# An antibody Fv against a ferredoxin oxidoreductase delta subunit

The target is the delta subunit of a bacterial 2-oxoglutarate ferredoxin oxidoreductase. The site consists mostly of loops, several bearing cysteines, together with short helices and part of a strand.

Target sequence: MAKARGRIEVDIDRCKGCGICLNACPLDLLEMDPDTINVKGYQPMRIHSPEKCIGCTNCALMCPDVVITVERL

Starting Fv: VH: QVQLVQSGAEVKKPGASVKVSCKAFGYTYTNPHMHWVRQAPGQGLEWVGWIFMGRGTTNYAQKFQGRVTMTRDTSISTAYMELSRLRSDDTAVYYCARGRTNSTRLAIWGQGTMVTVSS VL: DIQMTQSPSSVSASVGDRVTIACRASESIYLVVNWYQQRPGKAPQLLIYASEYLESGVPSRFSGSGSGTDFTLTINSLQPEDFATYYCQQTRYPPYTFGGGTKLEIK

The two are predicted to dock like this:
Amino acid sequence: MAKARGRIEVDIDRCKGCGICLNACPLDLLEMDPDTINVKGYQPMRIHSPEKCIGCTNCALMCPDVVITVERL
Amino acid sequence: QVQLVQSGAEVKKPGASVKVSCKAFGYTYTNPHMHWVRQAPGQGLEWVGWIFMGRGTTNYAQKFQGRVTMTRDTSISTAYMELSRLRSDDTAVYYCARGRTNSTRLAIWGQGTMVTVSS
Amino acid sequence: DIQMTQSPSSVSASVGDRVTIACRASESIYLVVNWYQQRPGKAPQLLIYASEYLESGVPSRFSGSGSGTDFTLTINSLQPEDFATYYCQQTRYPPYTFGGGTKLEIK
Repeated sequence: MAKARGRIEVDIDRCKGCGICLNACPLDLLEMDPDTINVKGYQPMRIHSPEKCIGCTNCALMCPDVVITVERL
Repeated sequence: QVQLVQSGAEVKKPGASVKVSCKAFGYTYTNPHMHWVRQAPGQGLEWVGWIFMGRGTTNYAQKFQGRVTMTRDTSISTAYMELSRLRSDDTAVYYCARGRTNSTRLAIWGQGTMVTVSS
Repeated sequence: DIQMTQSPSSVSASVGDRVTIACRASESIYLVVNWYQQRPGKAPQLLIYASEYLESGVPSRFSGSGSGTDFTLTINSLQPEDFATYYCQQTRYPPYTFGGGTKLEIK
């Protein structure tokens, strides 16, 4: 079993759905959440395979709205 | 399986513009980033920029800022790269590339488009 | 911009040899390096992503390692089809720069 080396959290209500973070993920783990529209009417980002996260922080670094936090495990 | 097919070779004079197309075929379940990478004859790979196909937002390497424009037409799954004010050192093969879903894990490449700039 | 310095620029080797190619980033980029193979006249093909992950369909004789600033691609037991040019690419943040390439030639 692969064990995650990182964890991300998204401030869903502040995400504007710009998609920049998706490209930043080296492992293809991020997507626009198909099941959620936030309170501002945007489709936020989510991580679809959190167990694979390596904690690189690329997504947080690229987010213009600073809504992603990363923890190394 | 996604396949990227690019437009044909172009011969241009200095000062002209060129627009290269990159059409995606096959299954895609997200709106990907399409990257553009060029390679001058006998030289290495050079990243030009990307376009997010979903919203049309772009990011260009500073070297190309002001001369490159990336666009897309999502109804036909096609990305475009236009380079203006061409010079002889823009002679290169231009590739489009993408991840299988949305990333800089560039697993899928077009066949390349040779652009030759000569007088 | 992050600069990627590859070494050597070329290497001669025989079928069956073990070859190691190095790539150094001008600043720490954690694990976010890809490696590509390019045969003459062809588009690059992804071999390794995020420093150590093998792309689907790539033979297990290819491996990658490294973190921070120093990264390597290793080819164990070279095959005739491995004679090509190899590129690293940082994917920490744009511009997503490539190394200058390493040409692997038959001895």

Binder residues carry H: for the heavy chain or L: for the light chain, and unprefixed residues are the target's. Numbering is sequential along each chain. All structures and outcomes here are computed predictions, untested by experiment.

At the start, H:His33, H:His35 and L:Tyr96 hydrogen-bond to Asn23, CDR-H3 gathers around Asp28, and the light chain covers Pro26, Leu27 and Cys56. Each mutant is compared with its parent, the best design so far.

## CDR-H3 and the light chain at Pro26

The predicted affinity of H:N102G, set against the parent, comes out about even. Glycine gives up the asparagine's packing against Leu22 and its backbone hydrogen bond to Asp28. New Asp28 contacts from H:Arg100 and H:Arg105 may compensate. The parent stays.

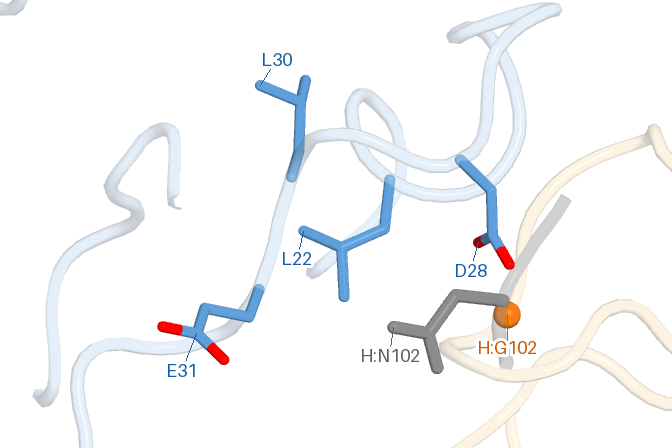
H:N102G, with the old residue in gray, the new in orange, and target residues Leu22, Asp28, Leu30 and Glu31 in blue. Here and below, any dashes link polar atoms that lie close in one sampled model; only those that persist from model to model count as bonds in the text.

The affinity of L:V32Q + L:A50E is estimated to be far lower than the parent's. L:Val32 rests against Pro26 and Cys56, and L:Ala50 grazes Pro26 and Leu27. The mutant cannot be placed reliably, but larger polar side chains plausibly suit this nonpolar patch poorly.

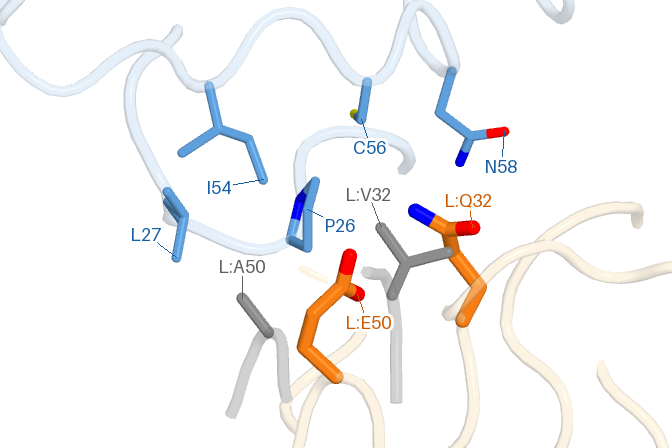
L:V32Q + L:A50E with target residues Pro26, Leu27 and Cys56.

Computed scoring places H:S103R below the parent. The serine lies against Asp28 and bonds to it through its backbone. Arginine might seem a natural partner for that acid, yet no trustworthy pose emerges, perhaps because it needs more room.

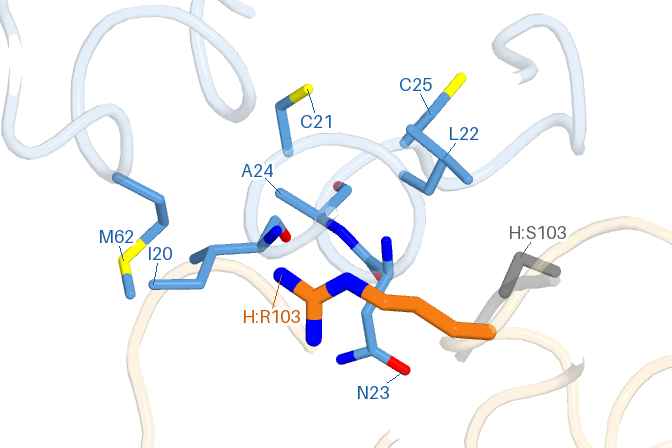
H:S103R laid onto the parent's pose, near Leu22, Asn23 and Ala24.

In predicted affinity, L:V32F + L:E52D comes out ahead and becomes the parent. Phenylalanine keeps valine's contacts with Pro26 and Cys56 and also reaches Asn58. L:Asp52 forms a salt bridge with Lys3, where glutamate had no steady partner. The pose shifts, trading some light-chain hydrogen bonds for heavy-chain ones, and either change could account for the gain.

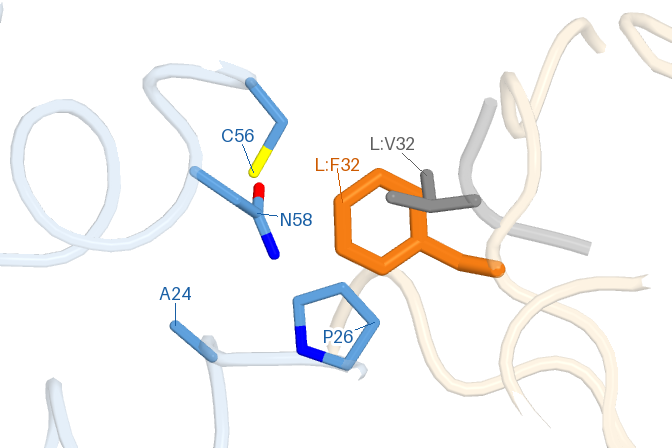
L:V32F with Pro26, Cys56 and Asn58.

## The surface from Cys18 to Leu27

H:H33L + H:F52Y is estimated to bind more weakly than the parent. Leucine still touches Leu22 and Asn23 but cannot make histidine's hydrogen bonds to Asn23 and the Gly19 backbone. Tyrosine retains phenylalanine's packing and adds Leu22. The lost bonds are a likely cost, though the two changes are not separated.

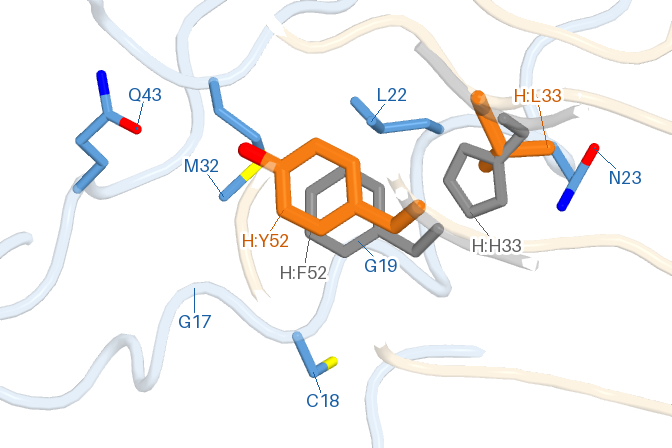
H:H33L + H:F52Y with Cys18, Gly19, Leu22 and Asn23.

The prediction puts H:N102H + L:F32I below the parent. Histidine reproduces the asparagine's contacts with Leu22 and Asp28, but its neighbours H:Arg100 and H:Thr101 lose hydrogen bonds to Asp28. Isoleucine holds Pro26 and Cys56 without the ring's reach to Asn58. Either loss may matter.

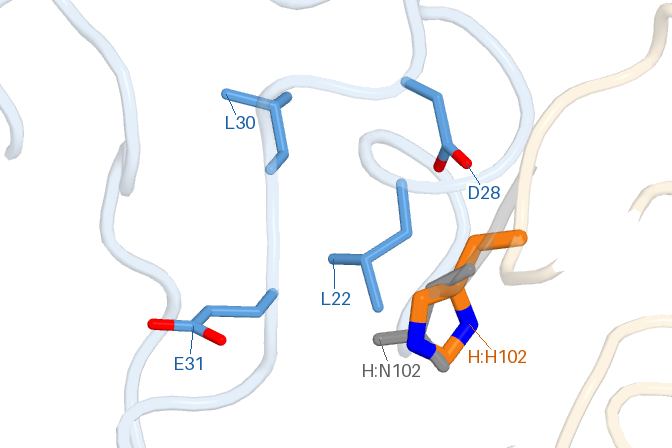
H:N102H with Leu22, Asp28, Leu30 and Glu31.

Set against the parent, L:A50V comes out behind in modelled affinity. Valine adds Leu27 to alanine's contact with Pro26, but the pose moves and H:His35 loses its hydrogen bond to Asn23. Extra bulk here appears to disturb the fit of the other chain.

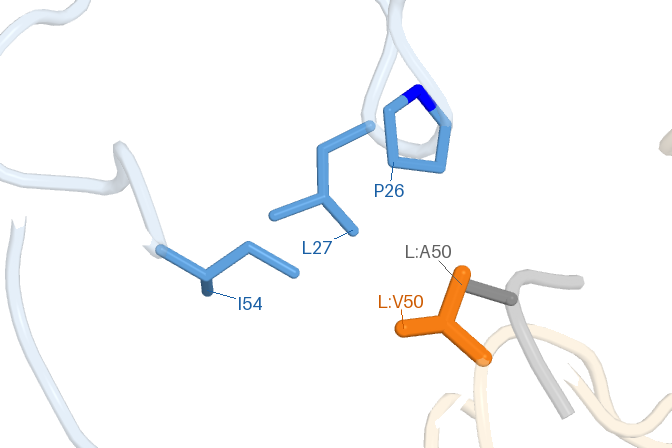
L:A50V with Pro26, Leu27 and Ile54.

## The heavy chain around Asp28 and Asn23

The affinity of H:T101I is estimated to be higher than the parent's, and the change is kept. Threonine's side-chain hydrogen bonds to Asp28 go, while the bond from the binder backbone remains. Isoleucine lies against Asp28 and His48, suggesting that packing is worth more here than a hydroxyl.

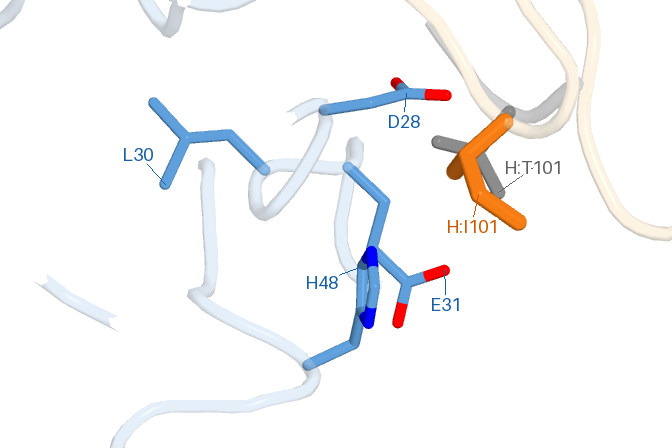
H:T101I with Asp28, Glu31 and His48.

Computed scoring of H:N102G on this parent places it above, and it is carried forward. Glycine loses the Leu22 contact but this time keeps the backbone bond to Asp28, while H:Ile101 gains Glu31. The same change was neutral earlier, so its value depends on context. Glycine's flexibility may help the neighbouring isoleucine settle.

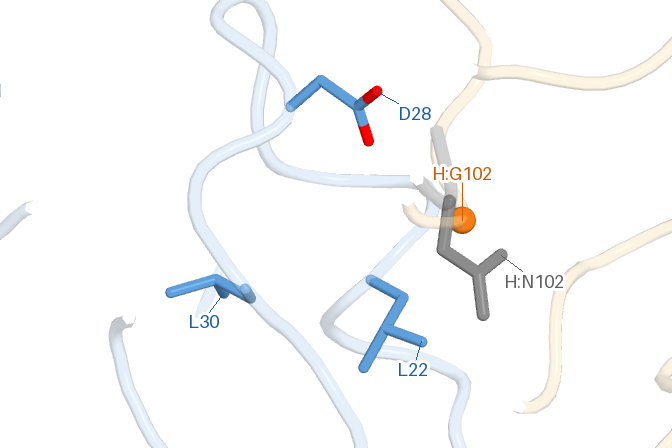
H:N102G with Leu22, Asp28 and Leu30.

The predicted affinity of H:H33S + L:L31I comes out ahead, making this mutant the parent. Serine keeps histidine's hydrogen bond to Asn23 with less bulk, which may be what lets H:Trp50 reach Asn23 and H:Phe52 reach Leu22. L:Ile31 only brushes Ile54, whereas leucine sat against both Pro26 and Ile54. Neither change can be credited alone.

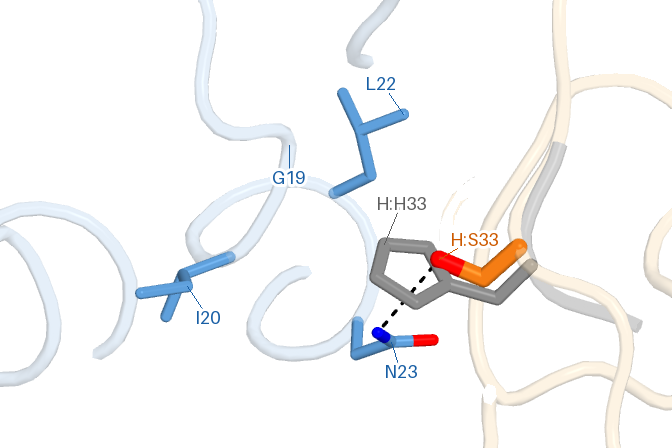
H:H33S with Gly19, Leu22 and Asn23.

For H:G102R + L:A50S, estimated affinity is far lower than the parent's. Arginine forms a salt bridge with Glu31, and serine replaces alanine's packing with a hydrogen bond to the Pro26 backbone. However, heavy-chain positions 100 to 102 all lose their backbone bonds to Asp28, a loss that probably outweighs the new polar contacts.

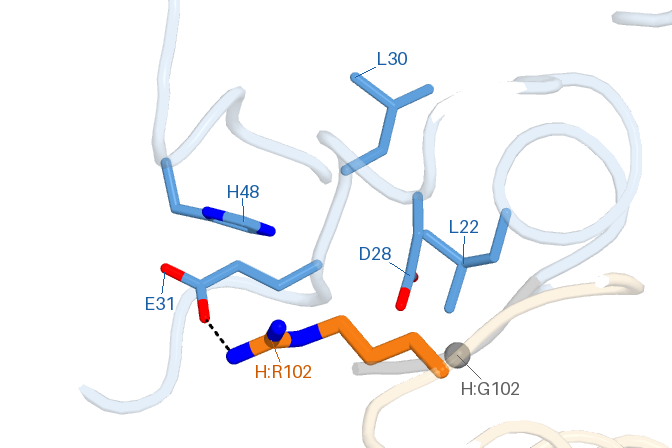
H:G102R with Asp28, Glu31 and His48.

Modelling ranks H:I101E + H:T104S below the parent. Glutamate keeps none of isoleucine's contacts with Asp28, Glu31 and His48, plausibly because the two target acids repel it. Serine trades threonine's bond to the Asn23 backbone for bonds to Asp28 and the Cys25 backbone, without rescuing the pair.

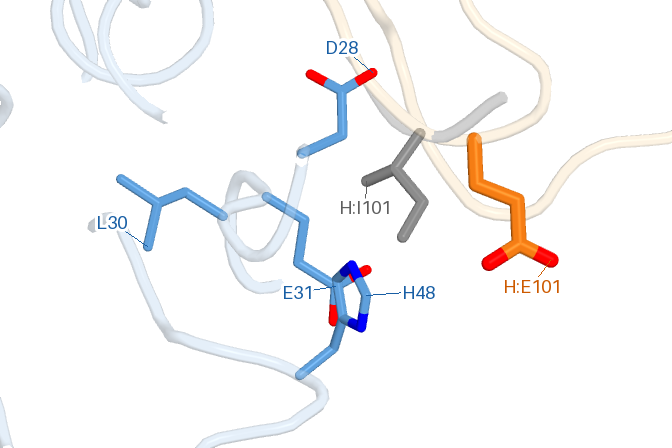
H:I101E with Asp28, Glu31 and His48.

## CDR-H2 and neighbouring loops

H:F52L comes out behind the parent in predicted affinity. The phenylalanine ring covers Cys18, Gly19, Leu22 and Met32, while leucine only skims this surface. A broad, flat side chain seems necessary to span it.

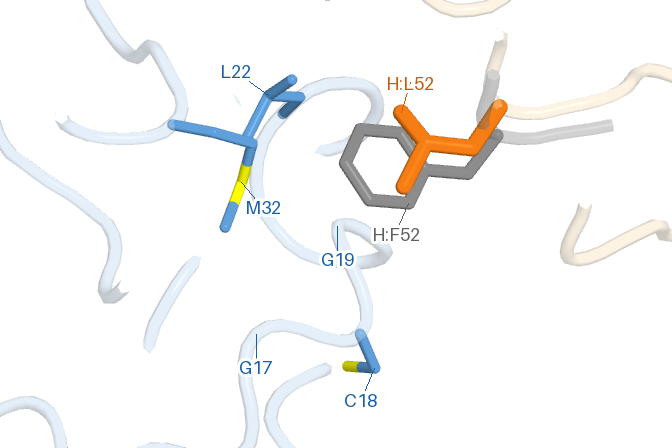
H:F52L with Cys18, Gly19, Leu22 and Met32.

The affinity of H:T30Y + H:R55E is estimated to be close to that of the parent, which stays. Tyrosine keeps threonine's contact with Glu31 and exchanges Pro34 for a hydrogen bond to His48. Glutamate loses arginine's bond to the Lys16 backbone but still lies against Gly17 and Tyr42. Both positions may be tolerant, or the effects may cancel.

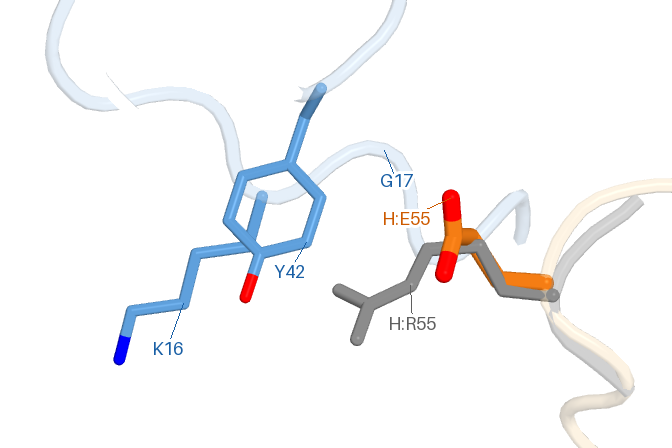
H:R55E with Lys16, Gly17 and Tyr42.

Computed scoring places H:W50A + H:I101R below the parent. Alanine gives up tryptophan's packing against Ile20 and Asn23. Arginine preserves most of isoleucine's contacts and adds a salt bridge to Glu31 and a hydrogen bond to His48. The missing ring is therefore the likelier cause, although it is not tested alone.

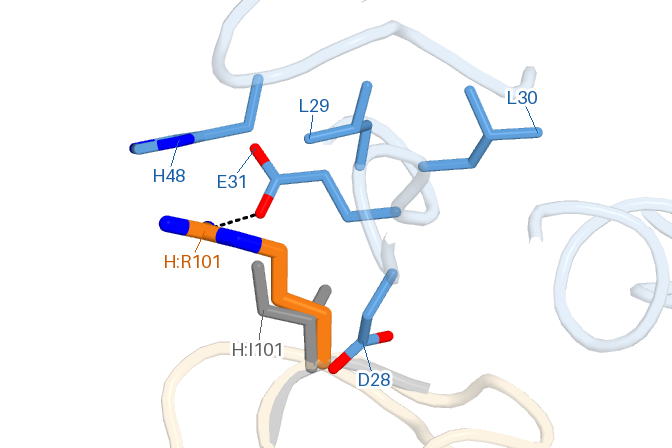
H:I101R with Asp28, Glu31 and His48.

## The whole interface

The best design is H:H33S + H:T101I + H:N102G + L:L31I + L:V32F + L:E52D. It is predicted to bind far better than the starting Fv, and its interface is modelled with confidence.

Final Fv: VH: QVQLVQSGAEVKKPGASVKVSCKAFGYTYTNPSMHWVRQAPGQGLEWVGWIFMGRGTTNYAQKFQGRVTMTRDTSISTAYMELSRLRSDDTAVYYCARGRIGSTRLAIWGQGTMVTVSS VL: DIQMTQSPSSVSASVGDRVTIACRASESIYIFVNWYQQRPGKAPQLLIYASDYLESGVPSRFSGSGSGTDFTLTINSLQPEDFATYYCQQTRYPPYTFGGGTKLEIK

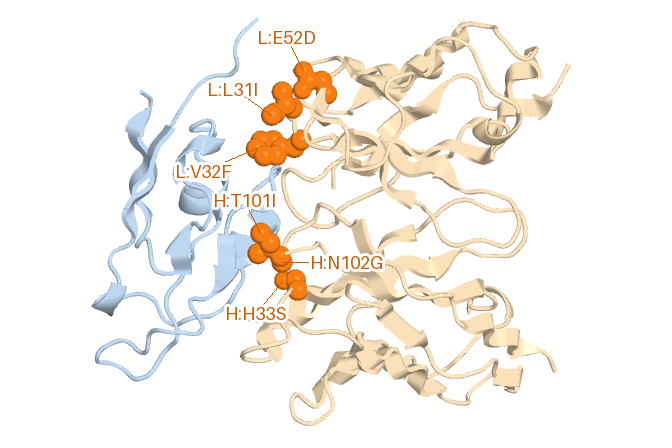
The final complex, with the target in pale blue, the binder in pale orange and the changed side chains as orange spheres.

The predictions favor a binder anchored on Asp28 and Asn23. Asp28 takes backbone hydrogen bonds from heavy-chain positions 100 to 103, best arranged with nonpolar H:Ile101, flexible H:Gly102 and small H:Ser103. Asn23 is served by hydrogen-bonding side chains at H:Ser33 and H:His35. Around these anchors, the preferred designs pack with aromatic rings at H:Trp50, H:Phe52 and L:Phe32, keep L:Ala50 small beside Pro26, and pair L:Asp52 with Lys3.

As single changes, valine at L:50, leucine at H:52 and arginine at H:103 are disfavored. Paired changes also argue, less firmly, against an acid at H:101, large residues at H:102, leucine at H:33 and removing the ring at H:50 or L:32. A new salt bridge to Glu31 does not appear to repay the loss of backbone bonds to Asp28 or of aromatic packing.